# Substitutions in a nanobody against an EthD domain-containing protein

Our target is an EthD domain-containing protein from Xylariales.

Target sequence: MAAKNILKVEAFHYKLDSVSDEAFEKYVHQVLTPKWVALVKRHNVLRYTSTITPSTFSKEFGPVLEQTRPGWQMNEAHLTITYYVRNIDEMKAIVADPEYESRGRDTEVGWIDTSKGQVKIGWETTYLEDGKVINTVVDE

Starting nanobody, numbered sequentially along the chain: EVQLVESGGGLVQPGRSLTLSCAASGFTISTFFLGWYRQAPGKQRELVAAIIAEDLNYADSVKGRFTISRDNAKNSIYLQMNSLRPEDTALYYCAAFGTNPDDNYWGQGTQVTVSS

Computed backbone of the complex, before any changes:
């Protein structure tokens, strides 16, 4: 069976207003990620990604969303860090790592608004990958 | 022992200039991410200026007024602050982040107060 339930953990972060979008992108790629990825790797995380959200997508899609789904809102987080793990205990192990502060939260000072954030956790199933339908059937 | 020591803070009138200095010892700054940060009472510490991969980066509120620089020979980092405003009042910290987890260094801070 190609279908596997994989646990997706999304952490939504907001940059400080004082940080420009350009500086924030450099921080994520060149400061945060190099320090964090080694910790993530040693906990055998299946996949680890960052999504950087510039304001341009809200401007481009916001009117379409307003027209087609009135009252819906674009999520405004500037950075989404996504982990693919097997279970919650793997995320607990990351948080319990002795280097959690020095590789993670210490790097956020001055860049991330630590008073804001959300976490979303759920099981992910893939139905289309590389142009192929999987884990479901096509109703033509 | 690794240290970052800030100096040059003080009380100044709006519109004046100050130069902050940060002397590093116990490590070489040339390969580090370098930054000046500030914290006003009741607020989070925020970025002021940074050198990331040799690019200079500034908070929007200080662009055109502040300049970050480094002198590798003196192992020092500087912040030139021009056209100071009351909202620039804060405790200013320099920071240096290396590639190892133990290489996250902060100074103790120098106070800048802009008031008439």
């Amino acid at each position: 069976m190609a279908a596997k339930n994989i646990l997706k953990v999304e952490a939504f972060h907001y940059k400080l207003d004082s940080v420009s979008d350009e500086a924030f992108e450099k921080y994520v790629h060149q400061v945060l990620t190099p320090k964090w990825v080694a910790l993530v790797k040693r906990h055998n995380v299946l996949r680890y990604t960052s999504t950087i959200t510039p304001s341009t997508f809200s401007k481009e899609f916001g009117p379409v969303l307003e027209q087609t789904r009135p009252g819906w809102q674009m999520n405004e987080a500037h950075l989404t860090i996504t982990y693919y793990v097997r279970n919650i205990d793997e995320m607990k192990a990351i948080v319990a790592d002795p280097e959690y502060e020095s590789r993670g939260r210490d790097t956020e000072v001055g860049w991330i608004d630590t008073s804001k954030g959300q976490v979303k956790i759920g099981w992910e199933t893939t139905y289309l990958e590389d142009g192929k339908v999987i884990n479901t059937v096509v109703d033509e | 022992e690794v240290q970052l020591v800030e100096s040059g803070g003080g009380l100044v009138q709006p519109g004046r200039s100050l130069t902050l200095s940060c002397a590093a010892s116990g490590f070489t700054i040339s390969t580090f991410f370098l930054g000046w940060y500030r914290q006003a009472p009741g607020k989070q510490r925020e970025l002021v200026a940074a050198i990331i991969a040799e690019d200079l980066n500034y908070a929007d509120s200080v662009k055109g007024r502040f300049t970050i620089s480094r002198d590798n020979a003196k192992n020092s980092i500087y912040l030139q602050m021009n056209s100071l405003r009351p909202e620039d009042t804060a405790l200013y910290y320099c920071a240096a982040f290396g590639t190892n987890p133990d290489d996250n260094y902060w100074g103790q801070g120098t106070q800048v107060t802009v008031s008439s």

Every structure here is predicted, and every binding outcome is computed from the modelled interface rather than measured.

## 1. Y58A

We begin with Y58A in CDR2, which is predicted to be deleterious, so the starting design remains our baseline. The binder's Y58 has no consistent contact with the target, yet with alanine there the complex cannot be modelled reliably. The contacts don't explain this, though the ring may support the nanobody's own structure.

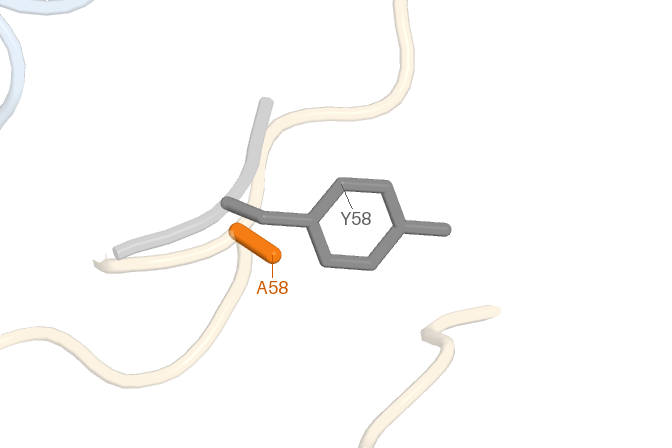
Y58A, with the old side chain gray and the new one orange; target residues, blue in close-ups, are too distant to appear. In every panel, a dashed line is a polar contact in that particular model; the text goes by what most predictions agree on, which may be fewer bonds.

## 2. P101L

In CDR3, P101L is expected to reduce affinity. The proline rests against the target's E99 and R103, while the leucine variant finds no dependable binding position. Perhaps leucine is too bulky for this spot, and we leave it behind.

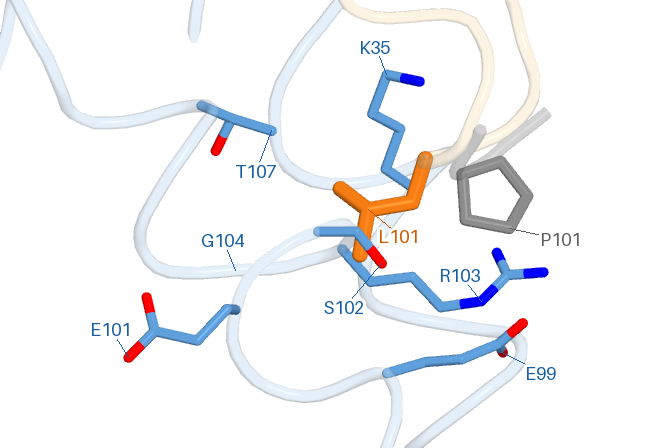
P101L, overlaid on the baseline pose, near target E99, S102 and R103.

## 3. F33Y, P101A, N104E

Together, F33Y in CDR1 and P101A and N104E in CDR3 are predicted to be deleterious. In the baseline, F33 touches target V31, P101 meets target E99 and R103, and N104 hydrogen-bonds to the target's K35 and S102 backbone. The variant's placement is uncertain, and we can't separate the substitutions. The baseline stands.

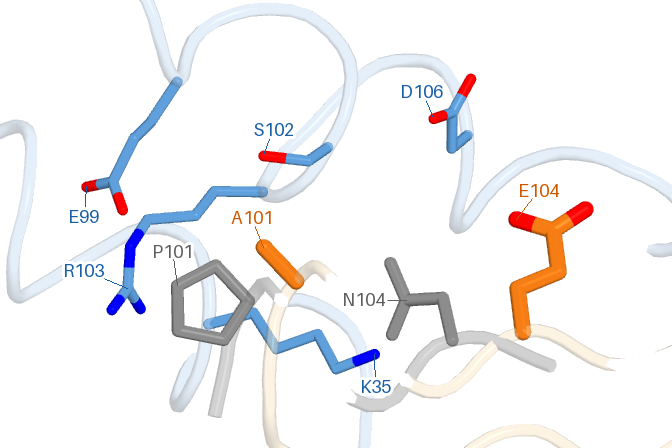
P101A and N104E beside target K35, E99, S102, R103 and D106.

## 4. P101A

On its own, P101A is expected to enhance affinity greatly, and it becomes the baseline. Alanine keeps the packing against target E99 and R103, and its backbone adds a hydrogen bond to target S102. The backbone of binder T99 now bonds to target R103, although binder A59 loses touch with target S18.

Unlike proline, alanine has a backbone NH and no constraining ring, so it plausibly lets the loop settle against the helix without leucine's bulk. This also points to F33Y, N104E or both as the previous variant's problem.

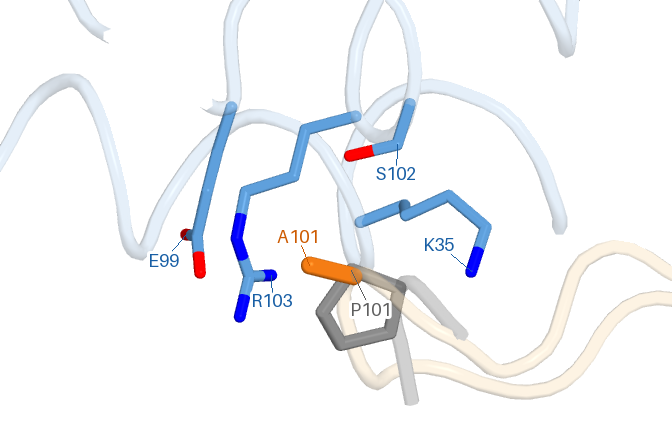
P101A with target K35, E99, S102 and R103.

## 5. I52V, D55L, F97V

Combining I52V and D55L in CDR2 with F97V in CDR3 is predicted to be strongly deleterious. In the baseline, I52 lies against target K26, Q30 and W111, D55 forms a salt bridge with target K26, and F97 grazes target V31, D106 and T107. No reliable complex emerges, possibly because of the lost charge or thinner packing, and we keep none of these changes.

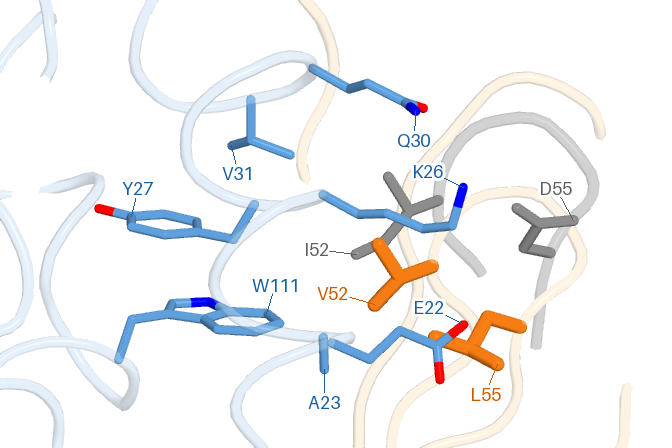
I52V and D55L near target K26, Q30 and W111.

## 6. F33M, N100Y, N104K

F33M, N100Y and N104K together are expected to reduce affinity sharply, so the baseline holds. There, F33 contacts target V31 and W111, while N104 and the backbone of N100 hydrogen-bond to target K35. A new lysine might repel K35, but the variant's pose is too uncertain to tell.

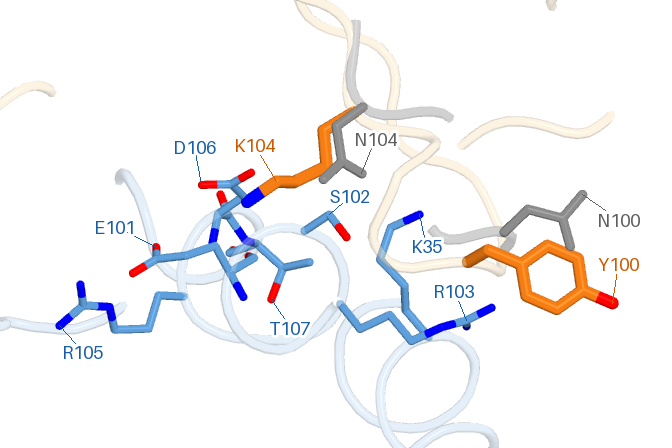
N100Y and N104K, overlaid on the baseline pose, near target K35, S102, R103 and D106.

## 7. I52L, N57I, T99D

Next come I52L and N57I in CDR2 with T99D in CDR3, a set that is predicted to be beneficial and that we carry forward. L52 stays against the target's K26 and Q30 and trades W111 for V31. I57 keeps target A23 and gives up a hydrogen bond to K26, packing instead against that lysine and W111.

D99 loses the backbone bond to target R103 and only brushes it and K35, while binder N104 gains a hydrogen bond to target D106. Better nonpolar packing in CDR2 is a reasonable guess, but no single substitution can take the credit.

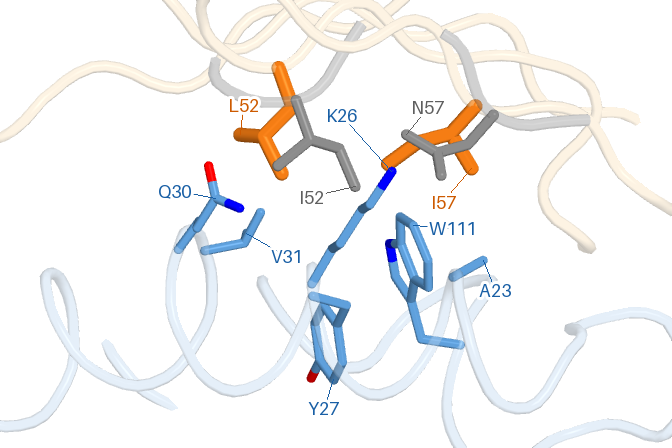
I52L and N57I among target A23, K26, Q30, V31 and W111.

## 8. D55F, N100D, N104S

For D55F, N100D and N104S, the predicted effect is strongly deleterious, and we set them aside. Phenylalanine cannot reproduce D55's salt bridge to target K26. Serine may be too short for N104's bonds to target K35, S102 and D106. N100 holds target K35 through its backbone, so that change is harder to read, especially with no trustworthy model of the complex.

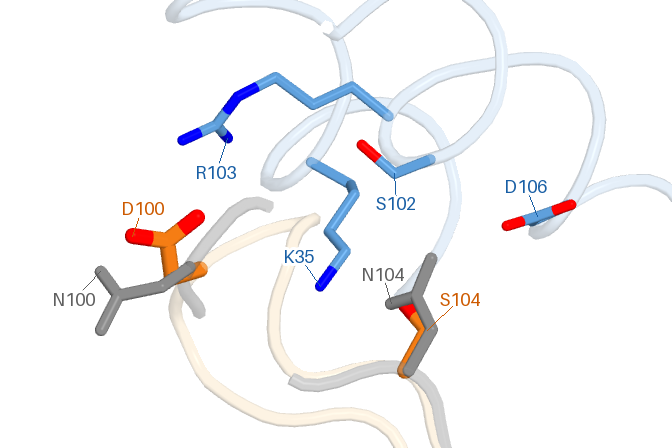
N100D and N104S, overlaid on the baseline pose, with target K35, S102, R103 and D106.

## 9. F33E

Back in CDR1, F33E is expected to enhance affinity and joins the baseline. Phenylalanine sits against target V31 and W111, whereas glutamate only skims Q30 and V31. Elsewhere, binder A50 gains packing with target W111 and the backbone of binder E54 bonds to target Q30, while binder E46 loses its hydrogen bond to target S18. The benefit may be indirect, with the ring's removal letting CDR2 seat better.

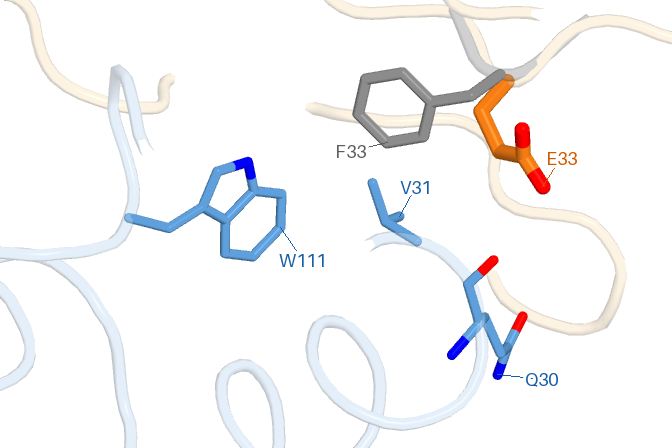
F33E beside target Q30, V31 and W111.

## 10. E33L, I57Y, F97E

With E33L, I57Y and F97E, we expect a large reduction in affinity, and the baseline stays. L33 meets target V31, and E97 gains a salt bridge to target K35 and a hydrogen bond to T107. But Y57 lacks isoleucine's contact with target W111, and binder E54 and D55 lose their hydrogen bonds to target Q30. The CDR2 losses may outweigh the gains, so a new salt bridge is no guarantee of a better prediction.

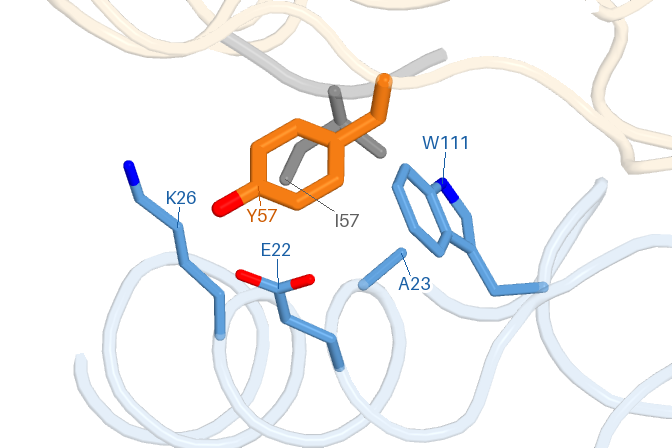
I57Y with target E22, A23, K26 and W111.

## 11. N104A

The single CDR3 substitution N104A is predicted to be strongly deleterious and is not kept. Asparagine's amide bonds to the target's K35 and S102 backbone, whereas alanine makes no lasting contact. Over in CDR2, L52 and E54 also lose contacts with target Q30, which suggests that N104 helps position the whole nanobody.

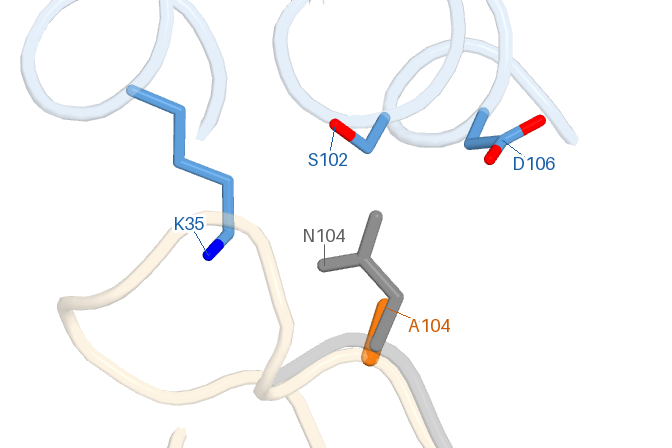
N104A near target K35, S102 and D106.

## 12. E33D

Shortening the CDR1 acid with E33D is predicted to be neutral, so we retain glutamate. Aspartate packs against target V31, which glutamate only skims. Binder L52 picks up target W111, while binder E54 loses its backbone bond to target Q30. These shifts appear to balance.

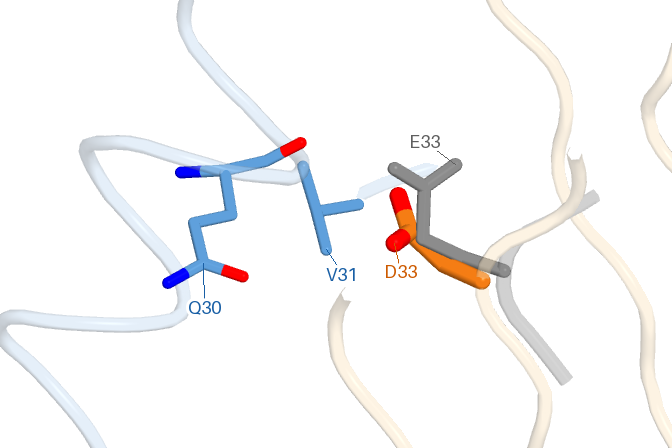
E33D beside target Q30 and V31.

## 13. L52T, D55Q, I57V

Within CDR2, L52T, D55Q and I57V are together expected to reduce affinity greatly. The baseline residues cover target A23, K26, Q30, V31 and W111. The variant shrinks the side chains at 52 and 57, removes the charge facing K26, and cannot be placed with confidence. Any of these changes might contribute, and the baseline is unchanged.

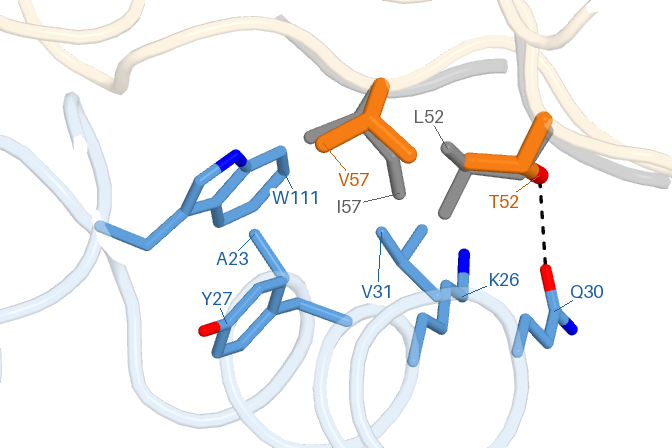
L52T and I57V among target A23, K26, Q30, V31 and W111.

## 14. D55V

Taken alone, D55V is predicted to be deleterious, so aspartate stays. Valine still leans on target K26 but forms neither the salt bridge nor the hydrogen bond to target Q30. Binder L52 and E54 lose contacts with Q30 too. New packing, of L52 on target Y27 and W111 and of binder E33 on target V31, apparently cannot compensate.

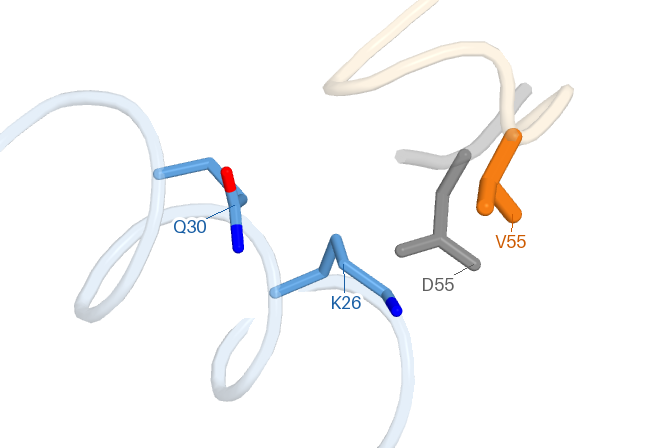
D55V with target K26 and Q30.

## 15. L52T

L52T by itself is expected to leave affinity about the same, and leucine remains. Threonine replaces packing against target K26, Q30 and V31 with a hydrogen bond to Q30. Binder D60 gains a backbone bond to target S18, while binder E46 leaves S18 and binder E54 loses its bond to Q30. This tolerance suggests that variant 13 suffers from D55Q, I57V or the combination of changes.

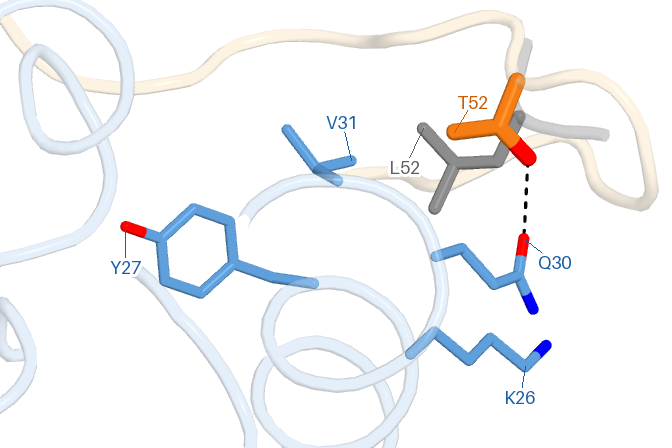
L52T near target K26, Y27, Q30 and V31.

## 16. I57L

Swapping isomers with I57L is expected to reduce affinity, so we keep isoleucine. Leucine reaches the same target residues, A23, K26 and W111. However, binder L52 loses target K26 and Q30, and binder E54 loses its backbone bond to Q30. The different branching may nudge the rest of CDR2 out of place.

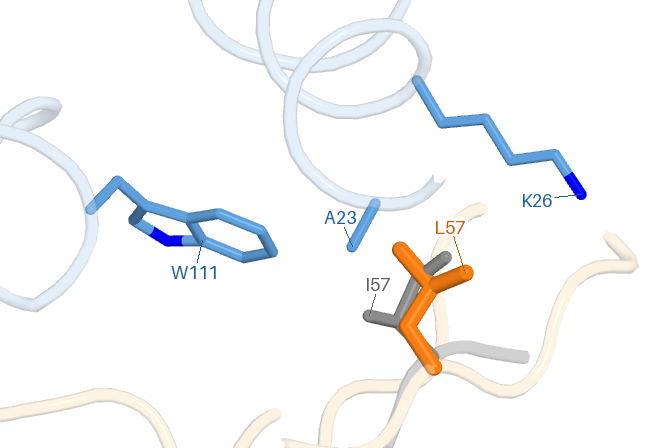
I57L with target A23, K26 and W111.

## The resulting design and what the target favors

Our best variant carries F33E, I52L, N57I, T99D and P101A. Together they are expected to enhance affinity greatly over the start, with moderate confidence in the modelled interface.

Final sequence: EVQLVESGGGLVQPGRSLTLSCAASGFTISTFELGWYRQAPGKQRELVAAILAEDLIYADSVKGRFTISRDNAKNSIYLQMNSLRPEDTALYYCAAFGDNADDNYWGQGTQVTVSS

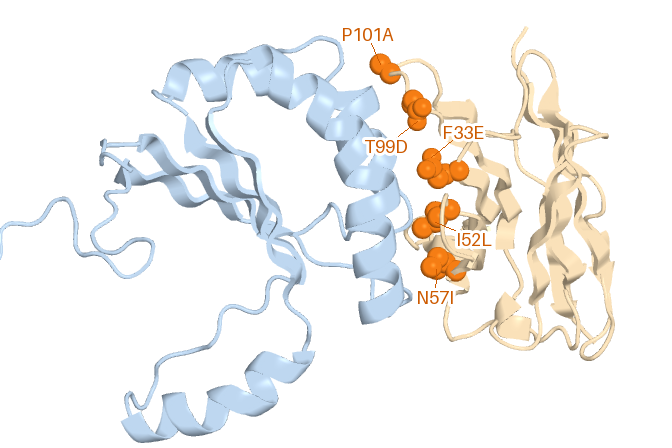
The final complex, with the target pale blue, the binder pale orange and side chains that differ from the start as orange spheres.

So what does this target want? In the model, framework residues Y37, R45, L47 and W106 hold the target loop from V109 to W111, though no variant tests them.

In CDR3, the predictions favor a small alanine at 101, against target E99 and R103, and asparagine at 104, bonding to target K35 and S102. In CDR2, they favor aspartate at 55, paired with target K26 and Q30, and nonpolar isoleucine at 57, against target A23, K26 and W111. Position 52 accepts leucine or threonine, and CDR1 position 33 does better with an acid than with phenylalanine.

The predictions argue against proline or leucine at 101, leucine at 57, trimming Y58 to alanine, and trading the polar side chains of D55 or N104 for nonpolar ones.